Side-chain recognition between a minibinder and a glyoxalase superfamily protein

The target is a Bacillota protein of the glyoxalase/bleomycin resistance protein/dioxygenase superfamily, or possibly one domain of it: MENQIGFEGFIQIAIVVDDIGKAAETWANLFGVPVPEIRVQLPSHNPDLTYRGQPAYYGLKLAVIRAGGFVIELHEPDERPSTFREFLDKHGNGVHHLGFQVGERRDAVVGELEKMGYAMRTIGYYPGSSWTIVDSEDDLGVNLNIKPRA

The starting design is a minibinder of 76 residues: MDEMTEEFLLSLAKKFFEVKDLIEEDGDFVFSDEKGRSFAIAKKEIKKFFKKNSPESPEFLEKLREFLKDYRDGII

Predicted starting complex, target first:
Amino acid sequence: MENQIGFEGFIQIAIVVDDIGKAAETWANLFGVPVPEIRVQLPSHNPDLTYRGQPAYYGLKLAVIRAGGFVIELHEPDERPSTFREFLDKHGNGVHHLGFQVGERRDAVVGELEKMGYAMRTIGYYPGSSWTIVDSEDDLGVNLNIKPRA
Amino acid sequence: MDEMTEEFLLSLAKKFFEVKDLIEEDGDFVFSDEKGRSFAIAKKEIKKFFKKNSPESPEFLEKLREFLKDYRDGII
Repeated sequence: MENQIGFEGFIQIAIVVDDIGKAAETWANLFGVPVPEIRVQLPSHNPDLTYRGQPAYYGLKLAVIRAGGFVIELHEPDERPSTFREFLDKHGNGVHHLGFQVGERRDAVVGELEKMGYAMRTIGYYPGSSWTIVDSEDDLGVNLNIKPRA
Repeated sequence: MDEMTEEFLLSLAKKFFEVKDLIEEDGDFVFSDEKGRSFAIAKKEIKKFFKKNSPESPEFLEKLREFLKDYRDGII
């Protein structure tokens, strides 16, 4: 079958929130887990990170809740342009993306998605991995993060 | 003490990820690969991790790998 991208694993749900302190406490209280630490990433110039085709420059607060081999990520963006700020402005709190590992096929999968007409809303490269946010929410109800192997 | 911690972190980051170098910059440890791509962790957060997790614990290396991976992946 043409246009099948496949995946090796479904590994994350990423949620954008307007108040990560409140969200993290609420998650922890509901499920009886420790309140996750909130990590702050200050804005930095990173030539390996783009948002809608332009170099990205934004701050982000993050928290991680582990559920077995699966991760729930909470993101609170600052006021600067980013995929997370765009989502929050448009939708409020909600599920921003689902993360899939596609292994060694990452470049091919991204290429196939581009041929199907999906834009890559954000691409970030870092040591040993990358993240690629596929602008799919109108078609799929949610965006995708296409990752190589973890 | 800090230099020994740096050497230990670098050796593990090389083992777990495609990291080549570790430098200290403005209170952060910055891990980078051969292409100059990087991720950073505040030294405060490293200190908290070592206070909370004993190096002699059987789970230490797995917890440290996940800790580093969360920072590497947290750009997402």

The site combines an aromatic stretch and its adjoining loop (target Y125, Y126, P127, G128 and W131) with charged groups (target E37, R39, D48 and R66). The binder meets it mainly through its third strand, third helix and C-terminal tail. Target residues are always labelled as such; all others belong to the binder. Every structure and every effect on binding described here comes from computational prediction, not from experiment.

1. The first mutant combines E18Y, R37K and I76F. Loop residue E18 lies against target G128, strand residue R37 pairs with target D48 and rests on target Y125 and Y126, and the terminal I76 touches target W131. With these mutations applied, binding is presumably reduced. The mutant cannot be placed reliably on the target, and no single mutation can be blamed.

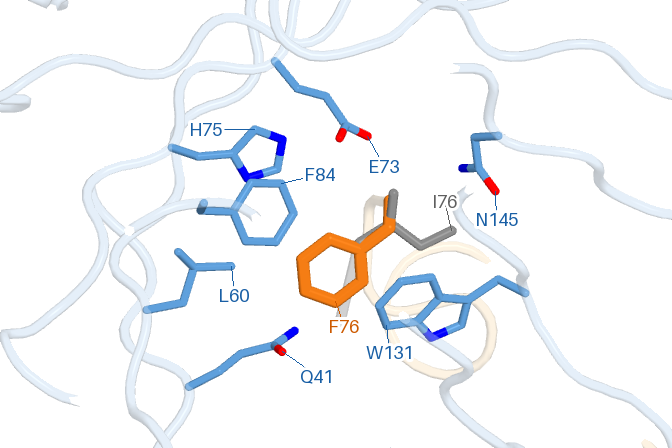
I76F near target H75, F84 and W131, with the old side chain gray, the new one orange and target residues blue. The close-ups each come from a single predicted structure, whose polar contacts are dashed; the text counts only contacts that most of the models share.

2. Y71F, D73E and I76V alter the third helix and tail, where Y71 grazes target R39, D73 hydrogen-bonds to target Y126 and I76 meets target W131. The set is likely detrimental to binding relative to the starting design, which is retained. Each exchange is conservative, yet together they leave no dependable model of the complex to interpret.

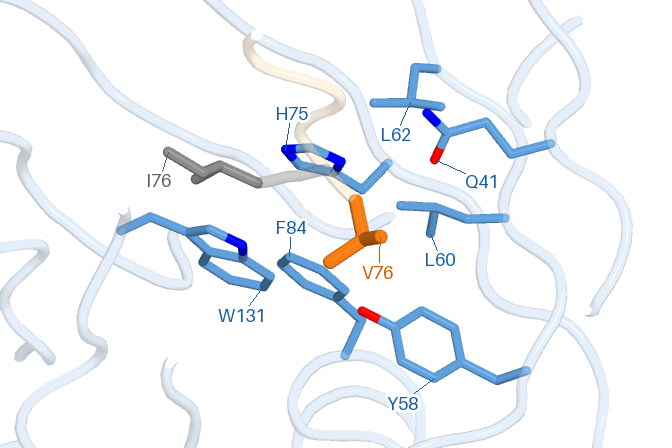
I76V, overlaid on the earlier design's pose, near target L60, F84 and W131.

3. K69M replaces a third-helix lysine that rests on target A150. Were the binder to take it on, the expected result would be improved binding, and it is carried forward. Methionine only brushes target A150, but elsewhere S38 gains a backbone-to-backbone hydrogen bond with target H45, E45 settles against target E37, and D70 forms a salt bridge with target R39. Removing a positive charge may let the binder seat better beside the site's basic residues.

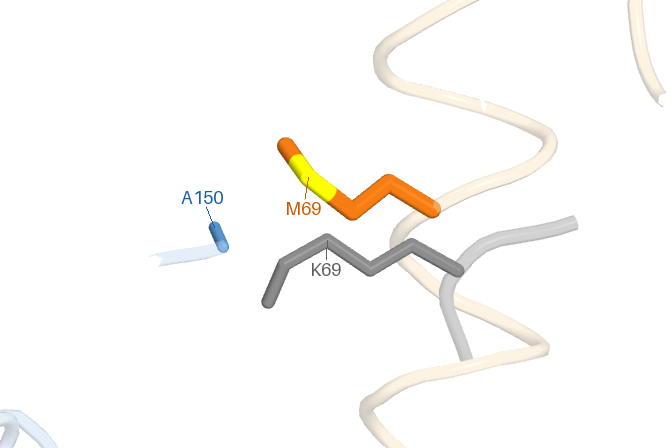
K69M beside target A150.

4. I75T puts a polar group in the tail, where isoleucine lightly touches target Q41, L62, Y126 and W131. The mutant should bind about as well as the best design so far, and is not kept. Threonine contacts target L62 and its backbone bonds to target K147. Among other shifts, D28 pairs with target R39 while S38 loses its bond to target H45, so gains and losses may cancel.

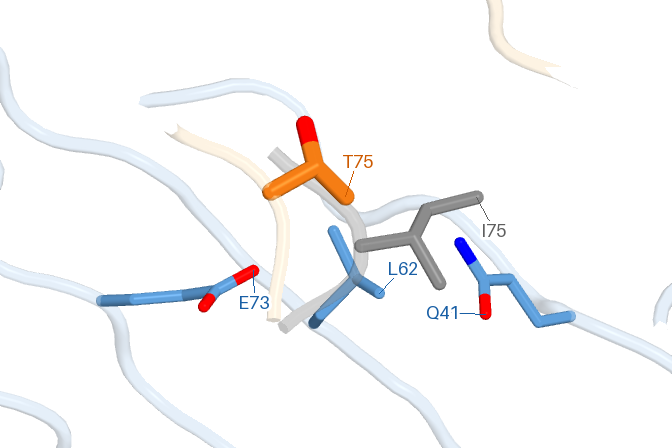
I75T with target Q41, L62 and E73.

5. R37H changes the third-strand arginine that forms a salt bridge with target D48 and lies against target P47, Y125 and Y126. When it is introduced, predicted binding improves, and the mutation is kept. Histidine preserves that packing and both touches and hydrogen-bonds to target D48, while E25 gains a hydrogen bond to target H45. A compact polar ring seems to suit this niche better than a long charged chain.

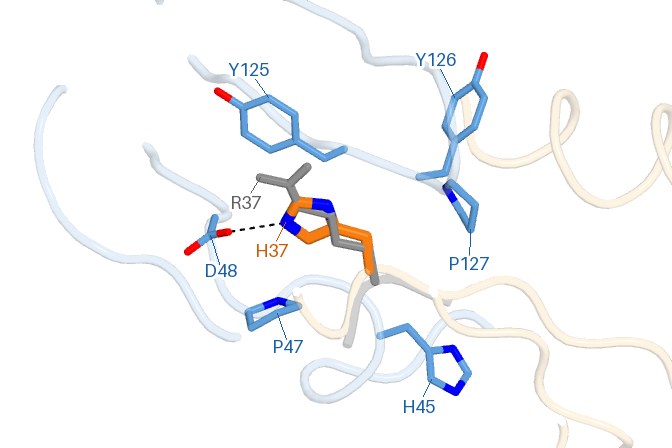
R37H among target P47, D48, Y125 and Y126.

6. A40Q enlarges a third-strand alanine that just reaches target H45. With it applied, binding is presumably weakened, so alanine stays. Glutamine lies against target H45 and hydrogen-bonds to it and to the backbone of target V40. These added contacts do not explain the decline, although immobilizing and desolvating a flexible amide could cost more than they repay.

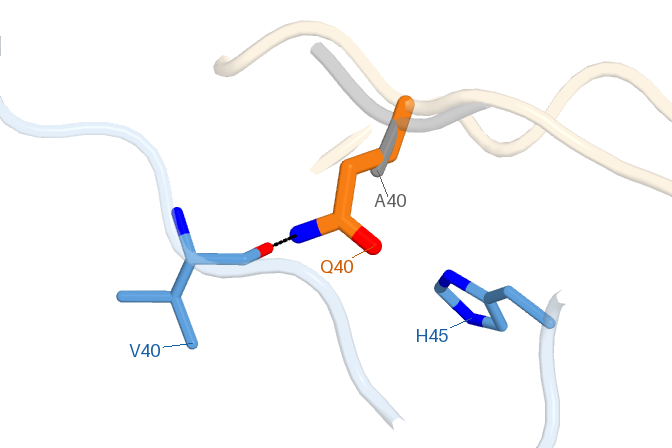
A40Q with target V40 and H45.

7. S32T, S38A and E45S come together. Strand residue S32 skims target P127, S38 holds target H45, and E45 in the second helix sits against the like-charged target E37. The combination is likely neutral for binding and is set aside. T32 makes no lasting contact, A38 keeps the packing and backbone bond, and S45 hydrogen-bonds to target E37. The link at position 38 apparently needs no hydroxyl.

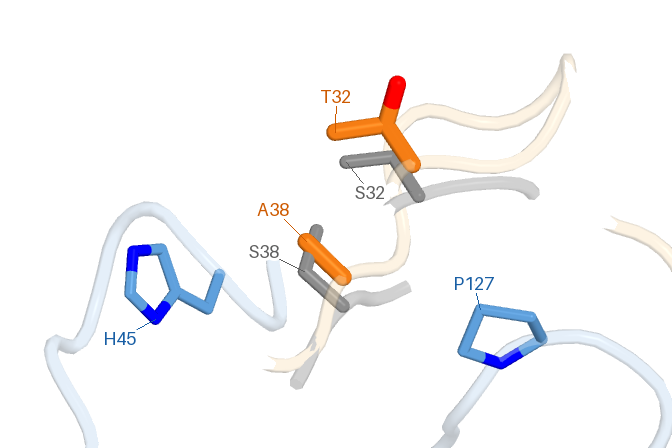
S38A and S32T with target H45 and P127.

8. E18S shortens the loop residue lying on target G128. Were the binder to adopt it, no real change in binding would be expected, and E18 remains in the best design so far. Serine makes only glancing contact with target P127 and G128, which suggests that the glutamate contributes little.

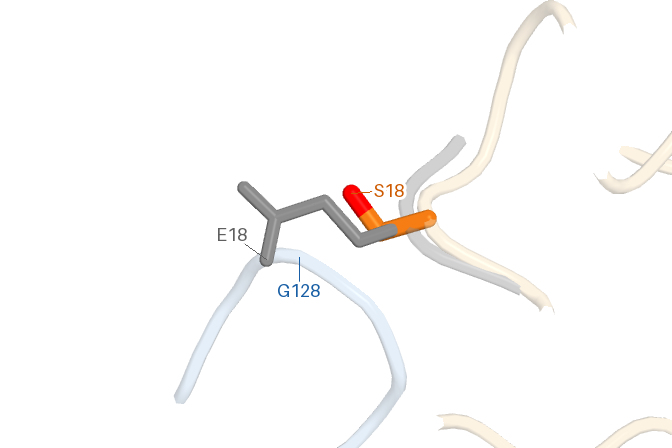
E18S beside target G128.

9. E45D shortens the acid that presses against target E37. This mutant should bind less avidly than the best design so far, and is dropped. Aspartate keeps the repulsion but gives up the packing, and Y71 loses its hydrogen bond and contact with target E37. Those losses probably outweigh a new salt bridge from K48 to the same glutamate.

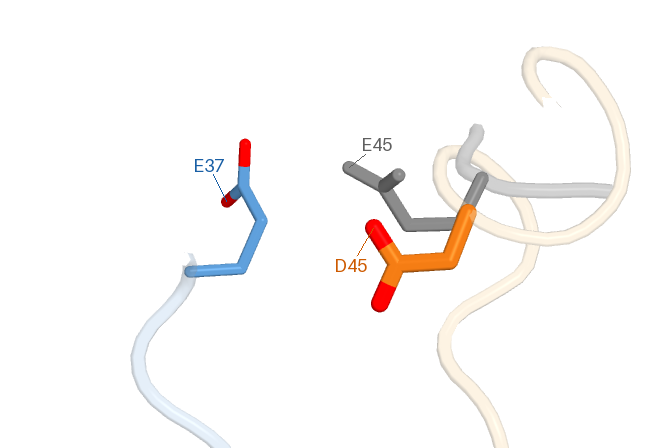
E45D beside target E37.

10. F39T, E45K and D73E span the interface: strand residue F39 rests on target P127, E45 abuts target E37, and D73 now only grazes target Y126 and K147. When they are introduced, predicted binding declines sharply, and all are discarded. No reliable complex emerges. Loss of the aromatic ring against proline is a plausible cause, but its effect is not isolated.

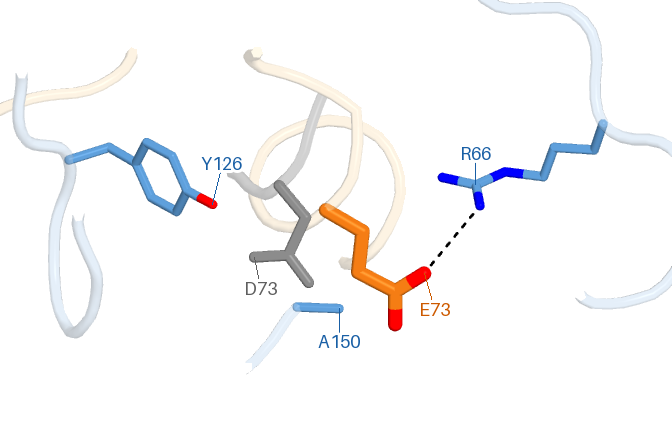
D73E with target R66, Y126 and A150.

11. D70E lengthens a third-helix aspartate that forms salt bridges with target R39 and R66. With this mutation, binding is presumably reduced, so D70 is retained. Glutamate pairs only with target R66; the extra methylene probably carries the carboxylate away from a spot where it serves both arginines.

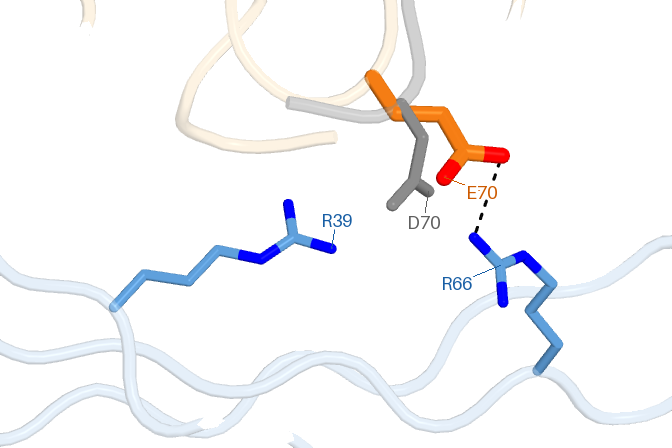
D70E with target R39 and R66.

12. A42N alters a third-strand alanine in faint contact with target E37. It is likely neutral for binding and is not taken up. Asparagine touches that glutamate just as faintly, as might be expected at the rim of an interface, while I75 gains contact with target Q41.

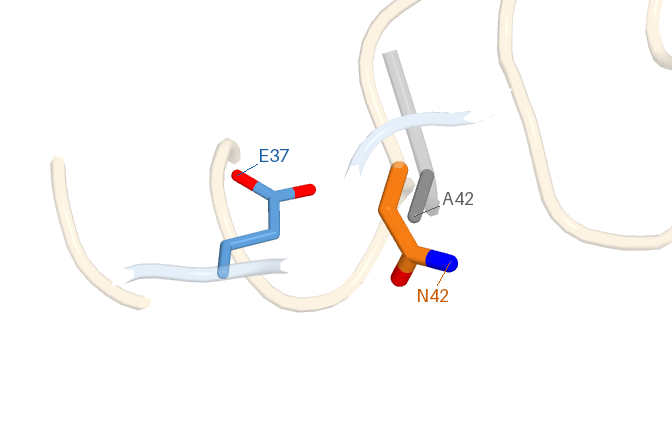
A42N beside target E37.

13. D33K reverses the charge of a second-strand residue lying against target P127. Were the binder to take it on, the predicted result would be a large loss of binding, so D33 stays. There is no trustworthy bound arrangement to show why. Lysine may be too long for this spot, or the aspartate may support the binder's own strands.

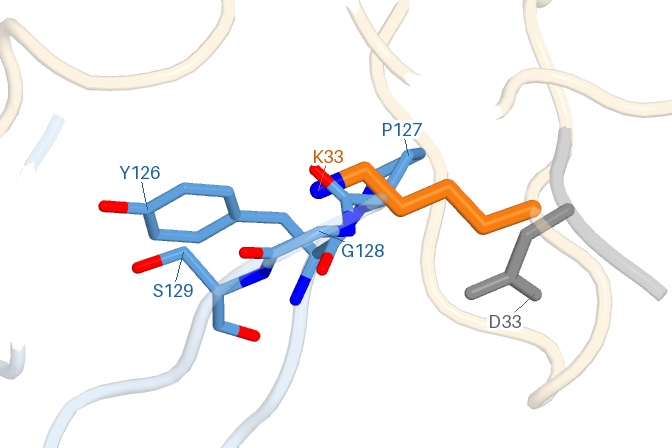
D33K, overlaid on the earlier design's pose, near target Y126, P127, G128 and S129.

14. I76M changes the terminal residue, which now lies on target F84 and W131 and bonds through its backbone to target K147. The mutant should bind much as the best design so far does, leaving that design unchanged. Methionine additionally reaches target H75 and H97 but lacks the backbone bond, perhaps an even trade.

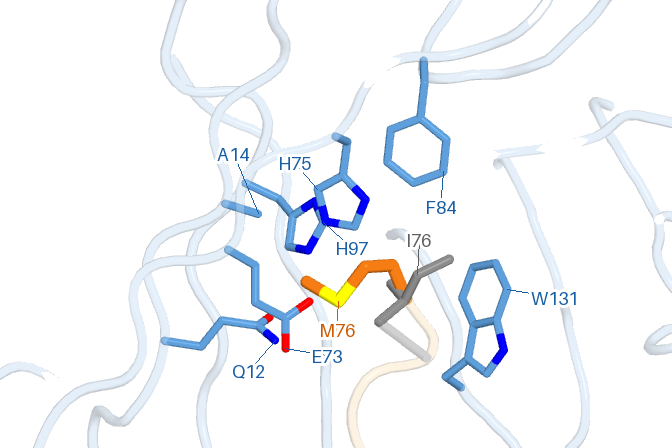
I76M among target H75, F84, H97 and W131.

15. G74T adds a side chain at the end of the third helix, where glycine scarcely meets target R39, L62, V64 and E73. When it is introduced, modelled binding improves, and the mutation is carried forward. Threonine hydrogen-bonds to target R39, and the backbone of I76 gains a bond to target N145. It probably fills unused space and steadies the tail.

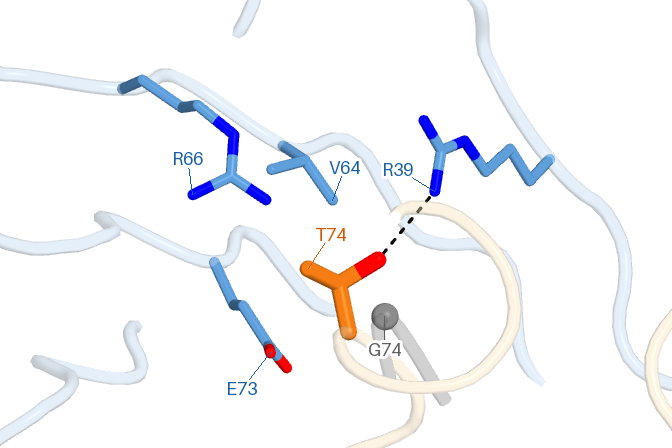
G74T with target R39, V64, R66 and E73.

16. F17L changes a loop residue that has no persistent contact with the target. Relative to the best design so far, it is likely neutral for binding, and that design stands. Leucine brushes target P127, and R72 settles against it. Target R149 gains a salt bridge with E18 but also an unfavorable neighbor in R72, effects that may offset each other.

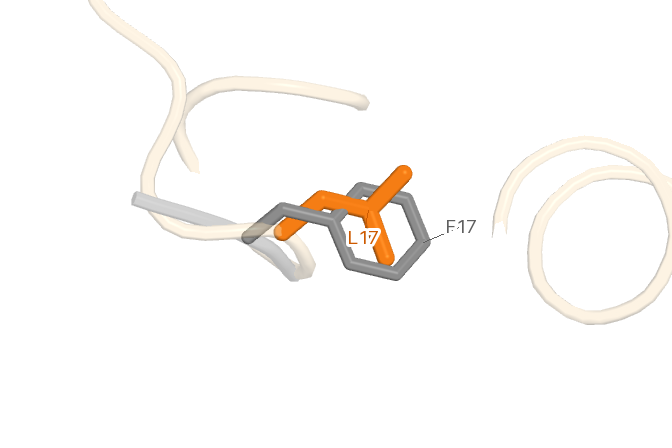
F17L, with no target residue close enough to be drawn.

17. I75L exchanges the tail isoleucine, now resting on target Y126, for its isomer. Were the binder to adopt it, binding would be expected to stay about the same, and I75 is kept. Leucine meets the same ring, so the position of the branch seems unimportant.

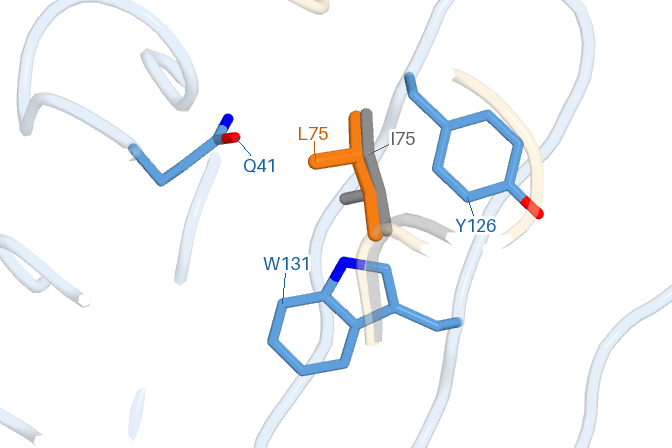
I75L with target Q41, Y126 and W131.

18. E25R reverses the charge of a first-strand residue that hydrogen-bonds to target H45. The mutant should bind far less avidly than the best design so far, and is rejected. Arginine still bonds to target H45 and lies against it, but S38 loses its hold on that histidine and H37 its packing on target D48. New salt bridges form elsewhere, suggesting a shifted binder. The lost S38 bond is unlikely to be the whole cause, since I75T loses it without evident penalty.

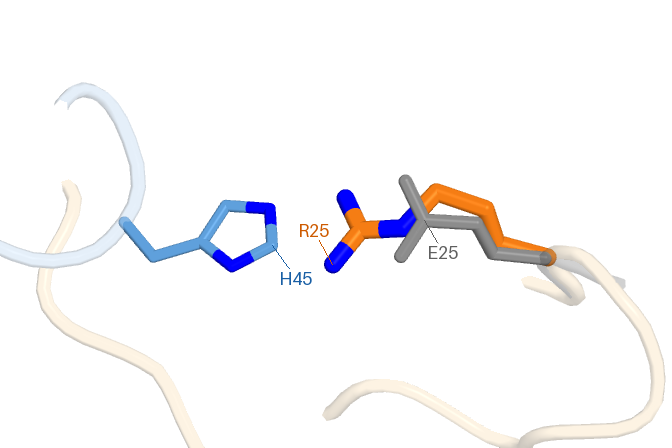
E25R beside target H45, with the old binder overlaid on the new pose.

19. F17L, E18S and I76M are now combined. Beforehand, F17 has no stable target contact, E18 lies on target G128, and I76 rests on target F84 and W131 with backbone bonds to target N145 and K147. When they are introduced together, predicted binding improves, and all three are kept. L17 grazes target P127, S18 sits against it, and R72 trades a hydrogen bond to its backbone for packing. M76 keeps the terminal contacts, adding target H75 and a backbone bond to target Q12. Each mutation appears neutral alone, so the gain may depend on their combination or on T74, which the single E18S and I76M mutants lack.

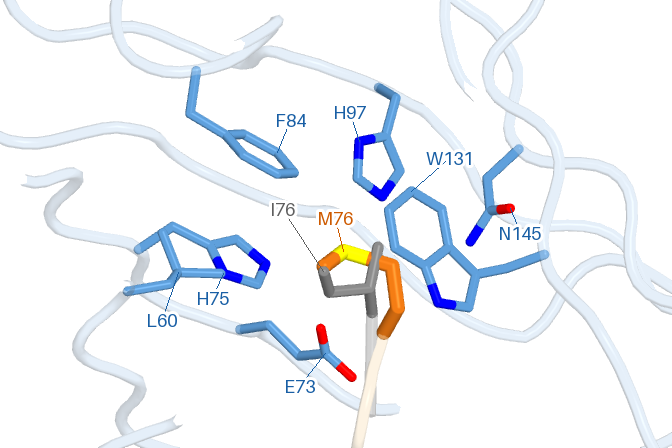
I76M among target H75, F84, W131 and N145.

The best design overall carries F17L, E18S, R37H, K69M, G74T and I76M, and is predicted to bind far better than the starting design: MDEMTEEFLLSLAKKFLSVKDLIEEDGDFVFSDEKGHSFAIAKKEIKKFFKKNSPESPEFLEKLREFLMDYRDTIM

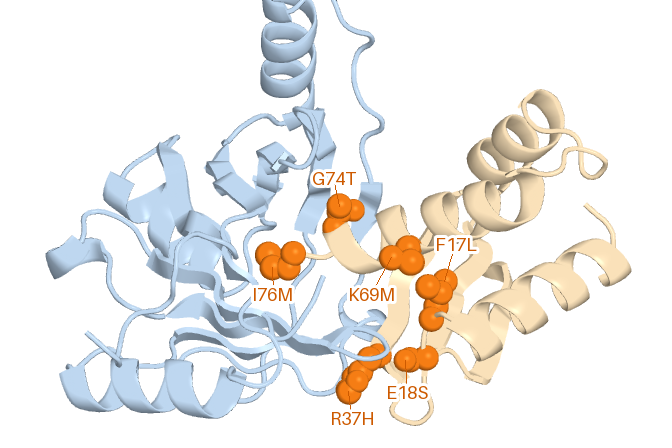
The final complex, with the target pale blue, the binder pale orange and side chains that differ from the start as orange spheres.

The predictions favor a binder that holds the target's loops with its strands and anchors its tail against the target's strands. At the loops, they favor histidine at 37 between target D48 and the tyrosines, and glutamate at 25 and the backbone of 38 on target H45. Around target P127 they favor retaining D33 and probably F39, with L17 and S18 helpful in company with M76.

In the third helix and tail, they favor uncharged methionine at 69, the short acid at 70 facing target R66, tyrosine at 71 on target E37, and threonine at 74 for target R39, which no longer pairs with D70 in the final model. Position 75 accepts either isoleucine or leucine on target Y126. Position 76 suits a hydrophobic side chain against target F84 and W131, with its backbone free to hydrogen-bond.

The changes to avoid, by the same predictions, are positive residues at 25 and 33, glutamine at 40, a shorter acid at 45 and a longer one at 70. An added local contact does not by itself signal better predicted binding; each mutation has to be judged across the whole interface.